# An antibody Fv against a molybdopterin synthase sulfur carrier subunit

A protein surface that mixes acidic, basic and nonpolar side chains poses a matching problem: a binder must cover the nonpolar patches while replacing the water that it strips from charged groups. The target here was the molybdopterin synthase sulfur carrier subunit from Verrucomicrobiota, possibly a single domain of it, and the binder was an antibody Fv.

Target sequence: MEQMPIDIKVNFFSYFRDLTECESTVLHLPQGTNLDQALSVIRQQYPKMERMERSTLAAVDLEYVAKNHILKAGEEISLFPPVQGG

Starting Fv: VH: EVQLVESGGGLVQPGGSLRLSCAASGFDFYLHRINWVRQAPGKGLEWVSYISSGSVYIYYADSVKGRFTISRDNAKNSLYLQMNSLRAEDTAVYYCARFGTLDYIGGQVVVEDYWGQGTLVTVSS VL: DIVMTQSPLSLPVTPGEPASISCRSSQSVVEGEGINLLDWYLQKPGQSPQLLIYLASNRASGVPDRFSGSGSGTDFTLKISRVEAEDVGVYYCMQDYELPTFGQGTRLEIK

Folding the sequences together gives this model.
């Protein structure tokens, strides 16, 4: 049984670009990886994002999805801080 | 059902040691940062330590640094706090907690936090 | 460490009346251009803490709309528009901009 990795582009928005010092990156992830697992990989690669776990909204192909969403090859993750009402 | 259950509290003399455990269930423990928070009797909440999902980032409050060691075993869904050189001011109920994180469920942004019931540590002569 | 200072520390309230709790941080807890890493918790008698407000102004799941949070930077306020008996407990602000720290707590009691 062979599992091919998938490539997932990750786009950083707002001040997340300053924390990561980039606008985007690409993750090489195992097939069957869900969004929550991908977010954990991002926090491991970008230490300043670690404290943002509690304030990160994630969209896949520009739609918000649950963290258990299974990623498919060619999908893009977009990361936003929440809109502040205060 | 999400549960965090602390154990290992008890009475110990100053200078002694104690190891606390927190058993997690009902969520993917291995993906999340987990905290210890304590509350001295009749007092407020004090953050003690946290450990990242992969145990790469570990931090302590200044009041416990050098004396306490946080660890986790993701295969057992368990969090630990090794407490050495205990002092009277360490007397508290110790909670393990996952602070609220954002998710998107049923068309809405949701936030839920999880706390255990706490375990009491008493440091007394 | 960032010191969080709450006022008042004791808040007796007549049921049906509004309540307001202040929280000040010793330094800014704002990330980026407006994300306030400031939460409010309620600890009811005999219970573990529970989240009320996250990121200064957003109600957690299941929290009644009589609770609201506001403020930015170093000054934050929790308001209860009409206090009910079930609101009794100790209210804490917490910052997570740096390593977490809590305020001293505000004990809300019914007069």
């Amino acid at each position: 049984m062979e599992q091919m990795p998938i490539d997932i582009k990750v786009n950083f928005f707002s001040y997340f670009r300053d924390l990561t010092e980039c606008e985007s990156t690409v993750l090489h992830l195992p097939q069957g990886t869900n969004l929550d697992q991908a977010l954990s990989v991002i926090r491991q690669q970008y230490p300043k994002m670690e404290r943002m776990e509690r304030s990160t909204l994630a969209a896949v192909d520009l739609e918000y999805v649950a963290k258990n969403h299974i990623l498919k090859a060619g999908e893009e993750i977009s990361l936003f801080p929440p809109v502040q009402g205060g | 059902e999400v549960q965090l259950v602390e154990s290992g509290g008890g009475l110990v003399q100053p200078g002694g040691s104690l190891r606390l455990s927190c058993a997690a269930s009902g969520f993917d423990f291995y993906l999340h940062r987990i905290n210890w928070v304590r509350q001295a009797p009749g007092k407020g909440l004090e953050w003690v330590s946290y450990i990242s999902s992969g145990s790469v980032y570990i931090y302590y409050a200044d009041s416990v640094k050098g004396r306490f060691t946080i660890s986790r075993d993701n295969a057992k869904n368990s969090l630990y706090l090794q407490m050495n050189s205990l002092r009277a001011e360490d007397t508290a109920v110790y909670y393990c907690a996952r602070f609220g994180t954002l998710d998107y469920i049923g068309g809405q942004v949701v936030v839920e936090d999880y706390w255990g019931q706490g375990t009491l540590v008493t440091v007394s002569s | 460490d960032i010191v969080m200072t709450q006022s008042p520390l004791s808040l007796p309230v007549t049921p049906g009346e509004p309540a307001s709790i202040s929280c000040r941080s010793s330094q800014s807890v704002v990330e980026g251009e407006g994300i306030n890493l400031l939460d409010w918790y309620l600890q009811k008698p005999g219970q573990s803490p529970q989240l009320l407000i996250y990121l200064a102004s957003n109600r957690a799941s299941g929290v009644p709309d009589r609770f609201s949070g506001s403020g930015s930077g170093t000054d934050f306020t929790l308001k209860i528009s009409r206090v009910e008996a079930e609101d009794v407990g100790v209210y804490y602000c917490m910052q997570d901009y740096e390593l977490p720290t809590f305020g001293q707590g505000t004990r809300l009691e019914i007069k």

All structures and outcomes were model predictions, and experiments might show otherwise. Heavy- and light-chain residues carry the prefixes H: and L:, and target residues carry none. Numbering is sequential along each chain and follows no antibody convention. Each candidate was built from and compared with the template, the best design up to that point.

## 1. CDR-H1 and CDR-L2

The candidate carried H:L31I, L:L55Y and L:S57N. H:L31 had rested on D36 and Q37, with a backbone hydrogen bond to R43. L:L55 had covered S55 and P82, with a backbone bond to Q84, and L:S57 had grazed G85.

These mutations were predicted to bring no appreciable change in binding, and the template was kept. H:I31 met D36 and K67, and both backbone bonds disappeared. New CDR-H2 hydrogen bonds to E50 and R43 may have compensated.

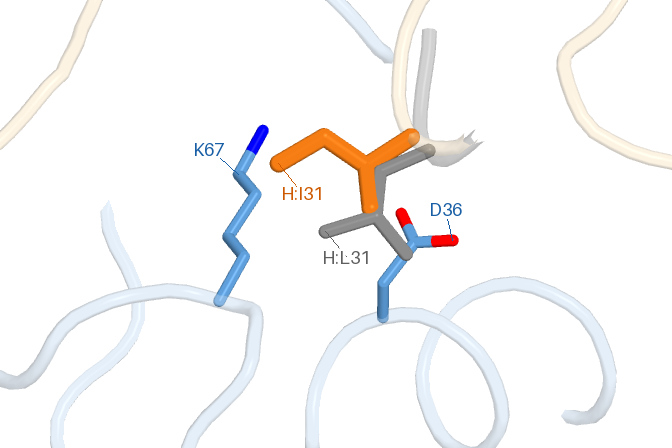
H:L31I near D36 and K67, with the old binder overlaid on the new pose (old side chain gray, new orange, target residues blue). Each close-up shows one of several predicted models, with close polar atoms joined by dashes; the text follows the consensus of the predictions, so the two can differ.

## 2. CDR-H2, CDR-H3 and CDR-L1

H:Y57L, H:Y104F and L:L37D were combined. H:Y57 had lain against P47 and E50, and H:Y104 against Y64 and V65, its backbone bonded to that of A66. L:L37 had only brushed M52 and S55.

So edited, the Fv was predicted to bind more strongly, and it became the template. Both heavy-chain replacements kept their contacts, suggesting that neither tyrosine hydroxyl was needed. L:D37 brought a negative charge near R54, a plausible benefit, although contact was slight.

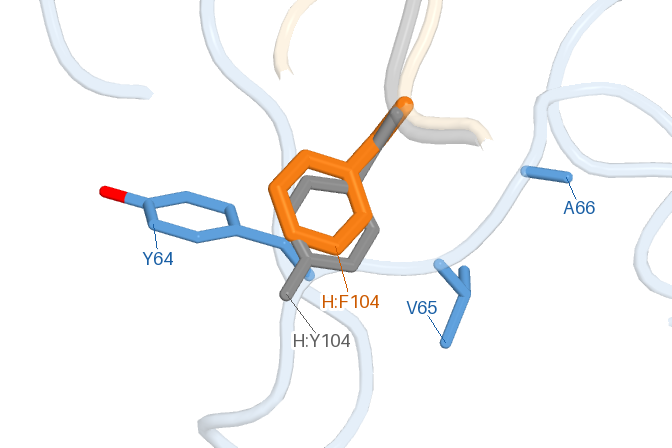
H:Y104F beside Y64, V65 and A66.

## 3. The heavy-chain loops

The mutations were H:L31N, H:S53D and H:G100L. H:L31 had contacted D36, Q37, S40 and R43, H:S53 had hydrogen-bonded to S40 and Q44, and H:G100 had scarcely reached R54.

With these in place, predicted binding rose, and all were carried forward. H:N31 preserved the leucine's contacts with a side chain better suited to polar neighbors. H:D53 kept the S40 bond and formed a salt bridge with R43, despite the nearby acid E53, while H:L100 settled against R54. Any of these could have contributed.

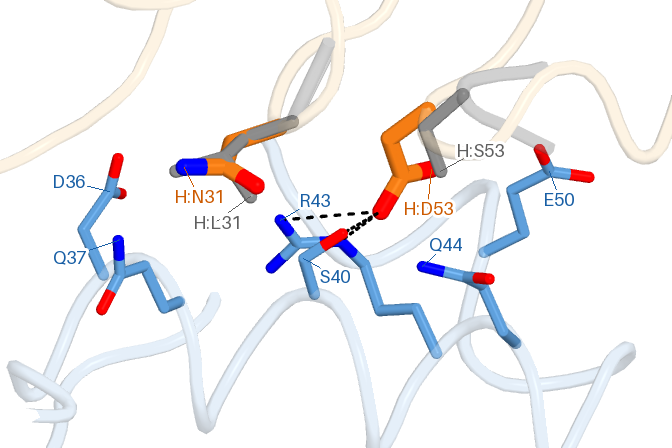
H:L31N and H:S53D among D36, Q37, S40, R43, Q44 and E50.

## 4. CDR-H3

H:D103M was paired with H:I105W. H:D103 had leaned on K67 and hydrogen-bonded to its backbone, whereas H:I105 had skimmed A66.

The predicted result was a large loss of binding, and the pair was dropped. No reliable complex emerged. Methionine could not have reproduced the carboxylate's hydrogen bond, though the bulky tryptophan might also have disturbed the loop.

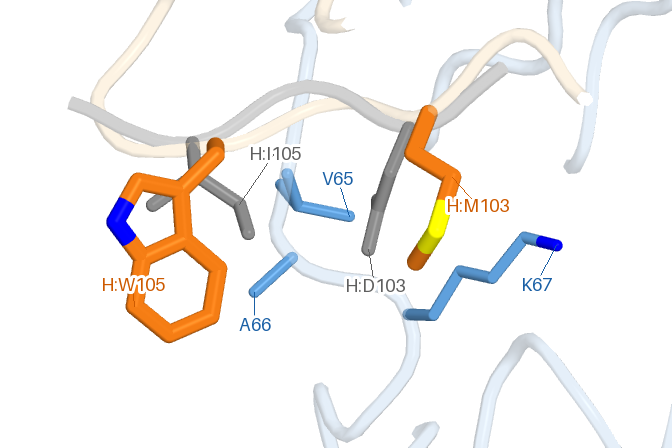
H:D103M and H:I105W with V65, A66 and K67.

## 5. CDR-H1 and CDR-H3

H:Y30K accompanied H:F104Y, which restored the original tyrosine. H:Y30 had been marginal to S40 and Q44, while H:F104 had engaged Y64, V65 and the A66 backbone.

This Fv was expected to bind more strongly and replaced the template. H:Y104 made the same contacts as phenylalanine, and H:K30 only grazed Q37 and S40, so the contacts did not explain the gain.

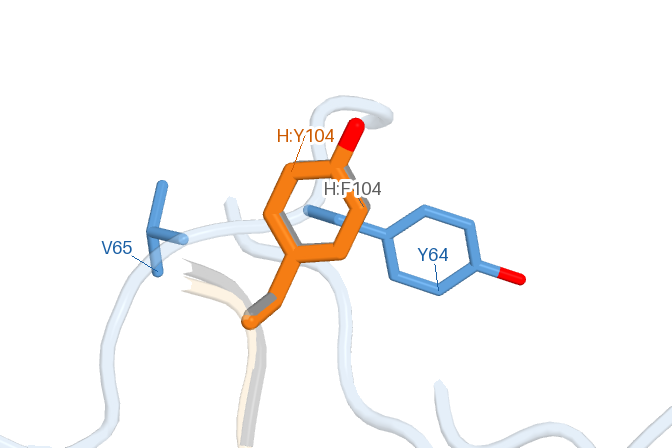
H:F104Y beside Y64 and V65.

## 6. CDR-L1 and CDR-L3

The candidate combined L:E33D and L:L99P. L:E33 had hydrogen-bonded to S14, and L:L99 had no persistent target contact.

With both in place, computed binding stayed about level, and neither was retained. L:D33 kept the S14 bond and touched Y15, which also gained a bond from L:E31. L:P99 remained out of contact. Either acid length appeared able to serve S14.

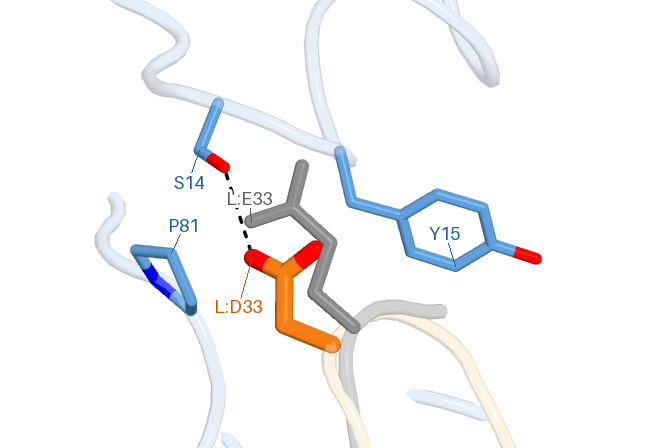
L:E33D near S14, Y15 and P81.

## 7. The heavy-chain loops

H:N31R, H:D53P and H:Y104R were introduced. H:N31 had bonded to D36 and, through its backbone, to R43. H:D53 had engaged S40 and R43, and H:Y104 the Y64–A66 stretch.

A large loss of binding was predicted, leaving the template unchanged. The placement of the Fv became uncertain. Proline removed the acid facing R43 and may have strained CDR-H2, while arginine replaced a ring on a largely nonpolar patch; their effects could not be separated.

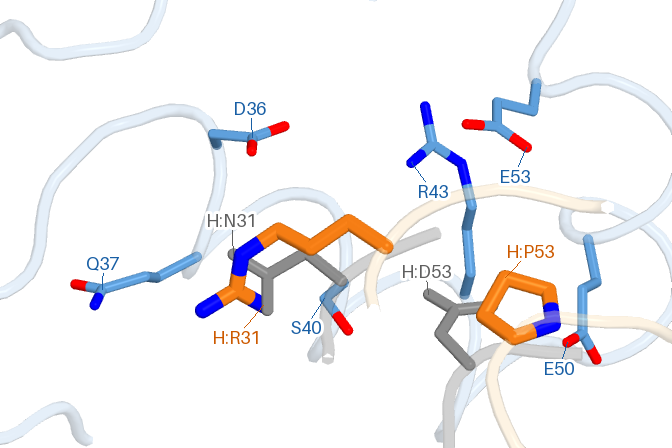
H:N31R and H:D53P with D36, Q37, S40, R43, E50 and E53.

## 8. CDR-H1, CDR-H3 and CDR-L3

The mutations were H:H32K, H:L100W and L:M94G. H:H32 had hydrogen-bonded to D36 and E53, H:L100 had rested on R54, and L:M94 had just reached R54.

The edited Fv was predicted to bind less strongly and was set aside. H:K32 formed a salt bridge with D36 but gave up E53. H:W100 stayed on R54, and L:G94 lost contact. The new ion pair may not have repaid the lost histidine bonds, and removing the methionine may have loosened the Fv's own packing.

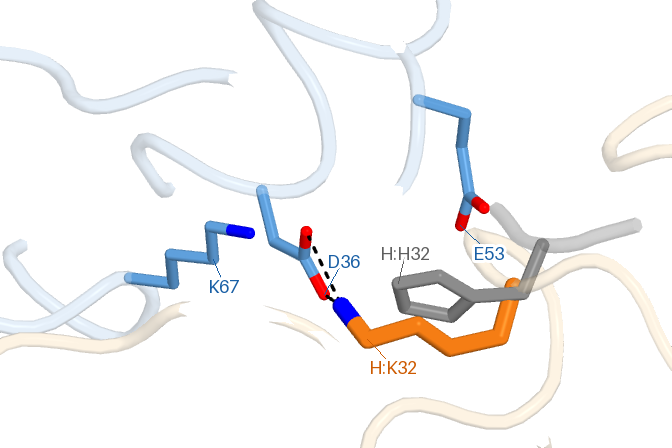
H:H32K near D36, E53 and K67.

## 9. CDR-H2 and CDR-H3

H:Y50G, H:D53G and H:Y104R were combined. H:Y50 had lain against E50 and hydrogen-bonded to it, H:D53 had held S40 and R43, and H:Y104 had met Y64 through A66.

With these in place, predicted binding fell steeply, and none was kept. There was no dependable pose to inspect. The glycines removed polar partners and probably made CDR-H2 more flexible. As in candidate 7, H:Y104R coincided with loss of H:D53, which obscured its own effect.

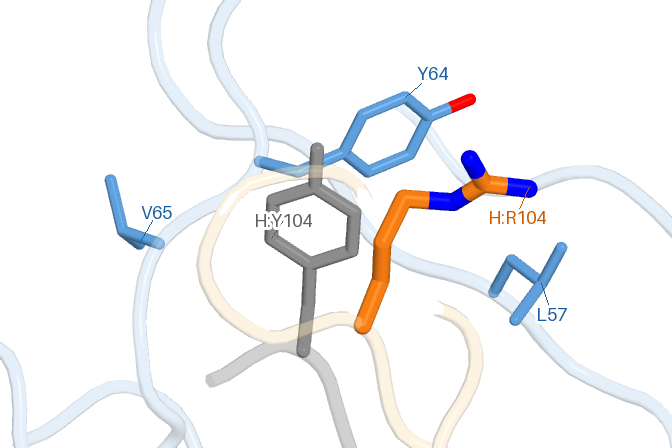
H:Y104R with L57, Y64 and V65.

## 10. CDR-H2 and CDR-H3

H:Y50L and H:Y104H replaced the tyrosines that had contacted E50 and the Y64–A66 stretch, respectively.

The modelled result was a loss of binding, so the template stood. H:L50 no longer reached the target. H:H104 retained Y64 and the A66 backbone bond but lost V65. Leucine offered E50 no polar partner, and the smaller, more polar histidine ring probably covered its patch less well.

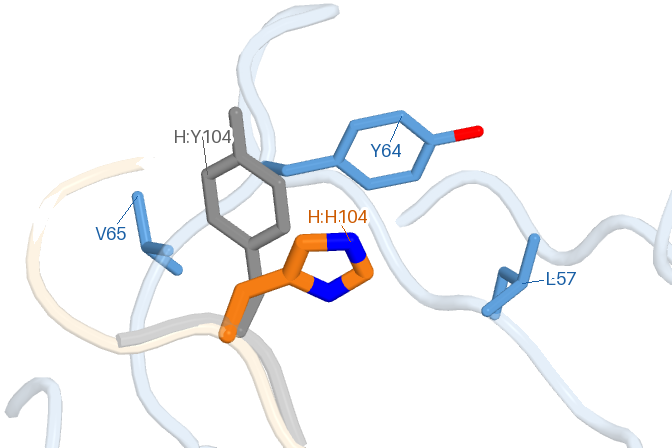
H:Y104H with L57, Y64 and V65.

## 11. CDR-H2, CDR-H3 and CDR-L1

The candidate carried H:G54N, H:D103S and L:E31R. H:G54 had brushed Q44, and H:D103 had bonded to the K67 backbone. L:E31 had paired with R51 and rested on M52.

This Fv was predicted to bind far less strongly and was discarded. No convincing arrangement was found. The charge reversal probably made R51 repulsive, while serine removed the acid beside K67.

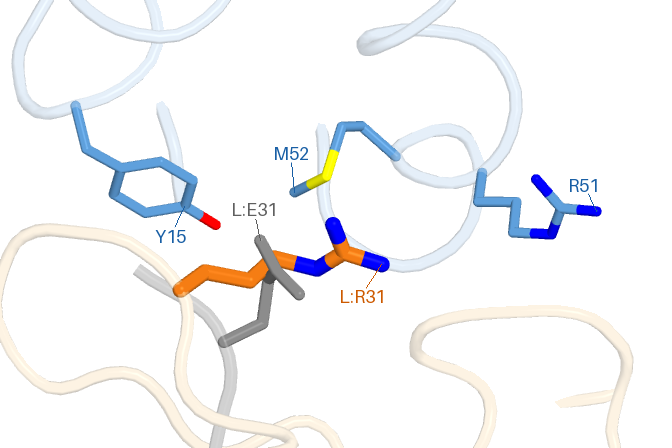
L:E31R with Y15, R51 and M52.

## 12. CDR-H2 and CDR-L1

H:D53N, L:D37E and L:D39Y were tested together. H:D53 had engaged S40 and R43, and in this template both light-chain aspartates formed salt bridges with R54.

With these in place, computed binding dropped sharply, and the template was retained. The binding mode was unresolved. Although L:E37 remained acidic, the other mutations withdrew charge from R43 and R54, a likely cost compounded by tyrosine's bulk.

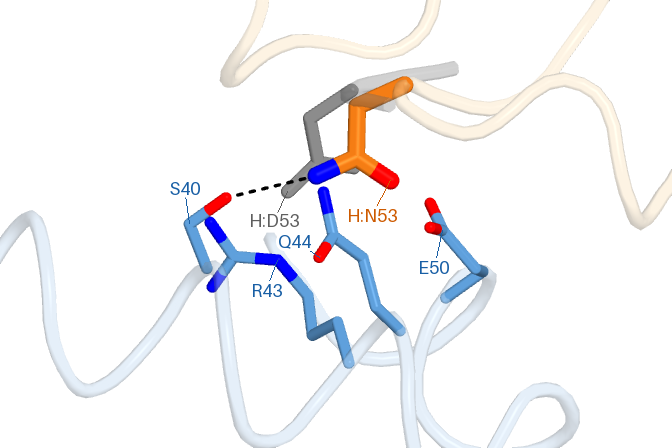
H:D53N near S40, R43, Q44 and E50.

## 13. CDR-H1 and CDR-H2

The mutations were H:D28G, H:N31E and H:Y50R. H:D28 had sat near the like-charged D36. H:N31 had bonded to D36 and R43, and H:Y50 to E50.

An improvement in binding was predicted, and this candidate became the template. H:G28 removed a repulsion, although H:E31 introduced another with D36 while keeping the backbone bond to R43. H:R50 scarcely touched E50, so the tyrosine's bond had been dispensable. The unmutated H:R33 now bonded to the E50 backbone and formed a salt bridge with E53, which may have accounted for the gain.

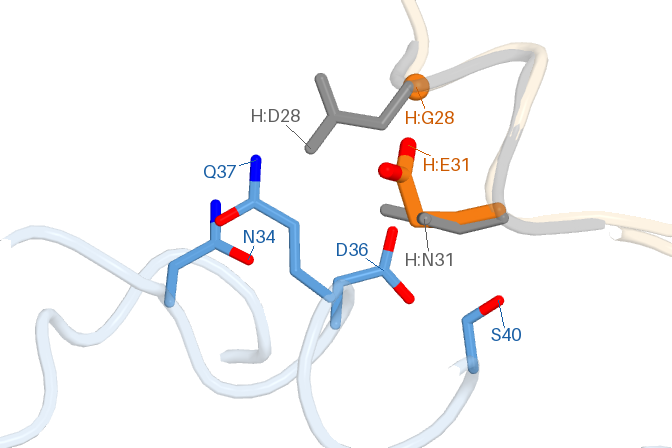
H:N31E and H:D28G near N34, D36, Q37 and S40.

## 14. CDR-L1 and CDR-L2

L:D37F was paired with L:L55Q. L:D37 had formed a salt bridge with R54, and L:L55 had rested on S55.

So edited, the Fv was expected to bind about as strongly, and the template was unchanged. L:F37 lay against M52 and R54, and L:Q55 made a backbone bond to Q84. These contacts may have offset the lost salt bridges from L:D37 to R54 and from H:E112 to K67.

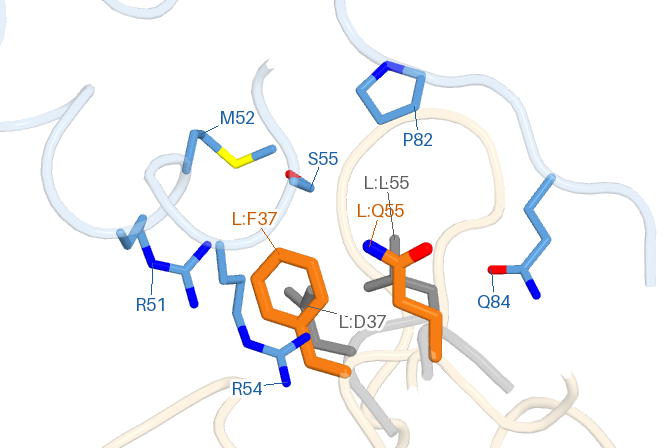
L:D37F and L:L55Q among R51, M52, R54, S55, P82 and Q84.

## 15. CDR-H2, CDR-H3 and CDR-L1

H:D53K, H:L100I and L:G34L were introduced. H:D53 had held S40 and R43, H:L100 had covered R54, and L:G34 had grazed Q84.

With these in place, predicted binding fell greatly, and all were dropped. No trustworthy complex was obtained. Lysine facing R43 was the most evident liability, though either branched replacement might also have distorted its loop.

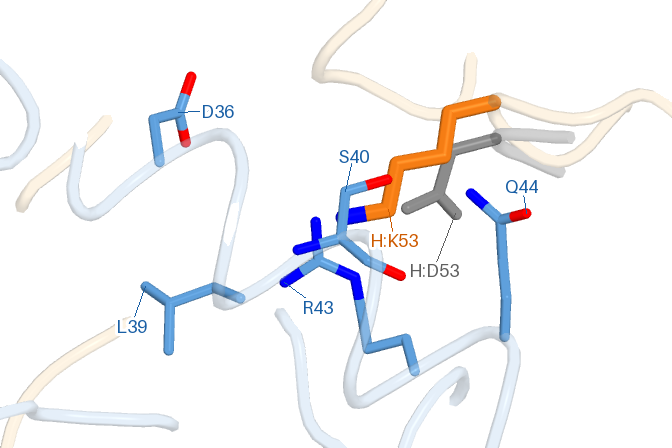
H:D53K with D36, L39, S40, R43 and Q44, the variant being overlaid on the earlier design's pose.

## 16. CDR-H2 and CDR-L1

The candidate combined H:G54A and L:I35N. H:G54 had been marginal to Q44, and L:I35 had loosely touched M52, S55, P81, P82 and Q84.

The predicted result was a loss of binding, and neither was kept. H:A54 met Q44, and L:N35 contacted P82 and bonded to Y15, which lost its bond to L:E31. The added contacts perhaps failed to repay placing an amide among nonpolar residues or restricting a glycine's backbone.

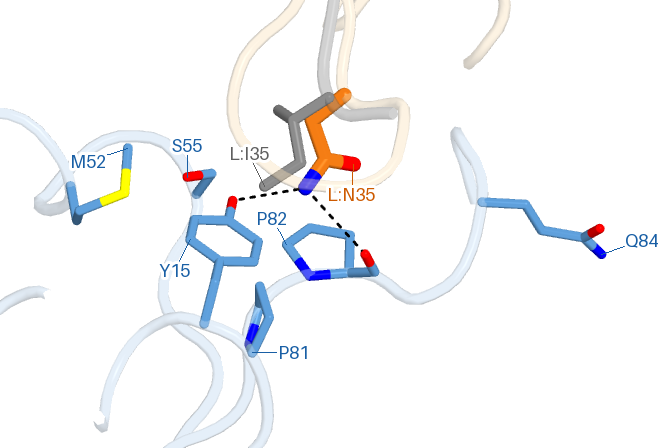
L:I35N among Y15, M52, S55, P81, P82 and Q84.

## 17. CDR-H3 and CDR-L1

The mutations were H:L102I, H:D103I and L:E31G. H:L102 had covered S55 and L57, and both it and H:D103 had hydrogen-bonded to K67. L:E31 had engaged Y15, R51 and M52.

This Fv was predicted to bind far less strongly and was not adopted. Its position could not be established. Loss of the acids beside K67 and R51 was a plausible cause, as in candidate 11.

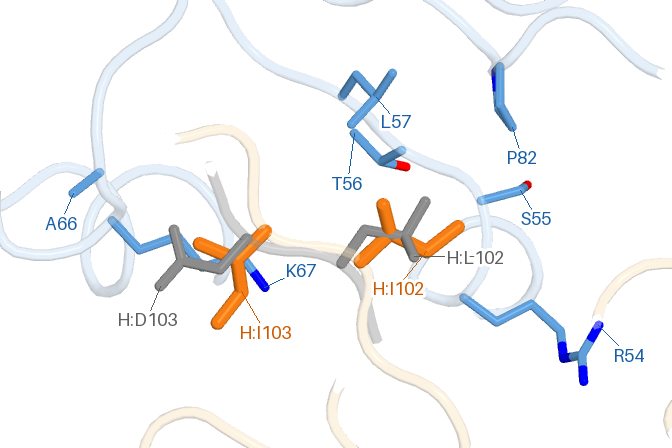
H:L102I and H:D103I with R54, S55, T56, L57, A66, K67 and P82, the variant being overlaid on the earlier design's pose.

## 18. CDR-L1

L:G34E accompanied L:D39G. L:G34 had brushed Q84, and L:D39 had formed a salt bridge with R54.

With both in place, predicted binding fell markedly, and the template stood. L:E34 still only brushed Q84, while L:G39 lost the target. The missing salt bridge was the likelier cause, although both candidates that replaced L:G34 fared poorly.

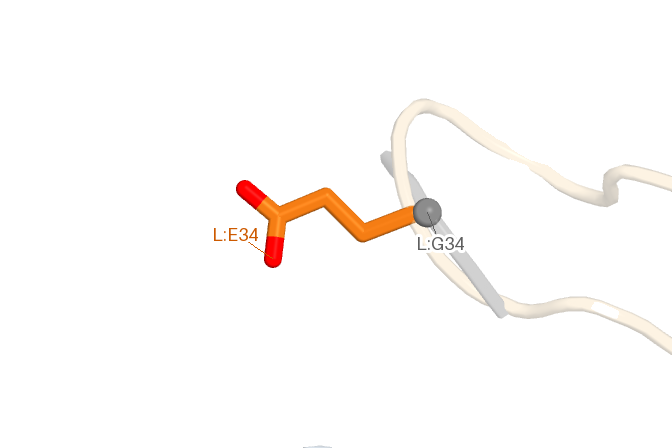
L:G34E, with no target residue close enough to be drawn.

## The final design and what the target favored

Candidate 13 was the best overall, with a confidently modelled interface and far better predicted binding than the starting Fv. It carried H:D28G, H:Y30K, H:L31E, H:Y50R, H:S53D, H:Y57L, H:G100L and L:L37D.

Final Fv: VH: EVQLVESGGGLVQPGGSLRLSCAASGFGFKEHRINWVRQAPGKGLEWVSRISDGSVLIYYADSVKGRFTISRDNAKNSLYLQMNSLRAEDTAVYYCARFLTLDYIGGQVVVEDYWGQGTLVTVSS VL: DIVMTQSPLSLPVTPGEPASISCRSSQSVVEGEGINDLDWYLQKPGQSPQLLIYLASNRASGVPDRFSGSGSGTDFTLKISRVEAEDVGVYYCMQDYELPTFGQGTRLEIK

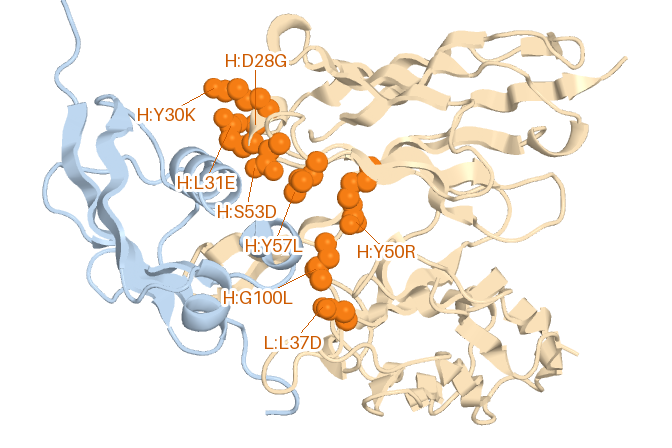
The final complex, with the target pale blue, the binder pale orange and side chains that differ from the start shown as orange spheres.

The predictions favored acids opposite the target's basic residues: H:D53 at R43, L:E31 at R51, L:D39 and L:D96 at R54, and H:D103 and H:E112 at K67. The target's acids were met by hydrogen-bond donors, with H:H32 spanning D36 and E53 and H:R33 pairing with E50 and E53.

Nonpolar contact came chiefly from CDR-H3, through H:L100 on R54, H:L102 on S55 and L57, and tyrosine or phenylalanine at H:104 on Y64, with a backbone bond to A66. H:31, L:37 and L:55 tolerated varied side chains.

The predictions argued against removing or reversing the acids at H:53, H:103, L:31 and L:39, and less firmly against arginine or histidine at H:104 and replacement of H:G54 or L:G34. Because mutations always came in groups, each of these preferences remained an inference.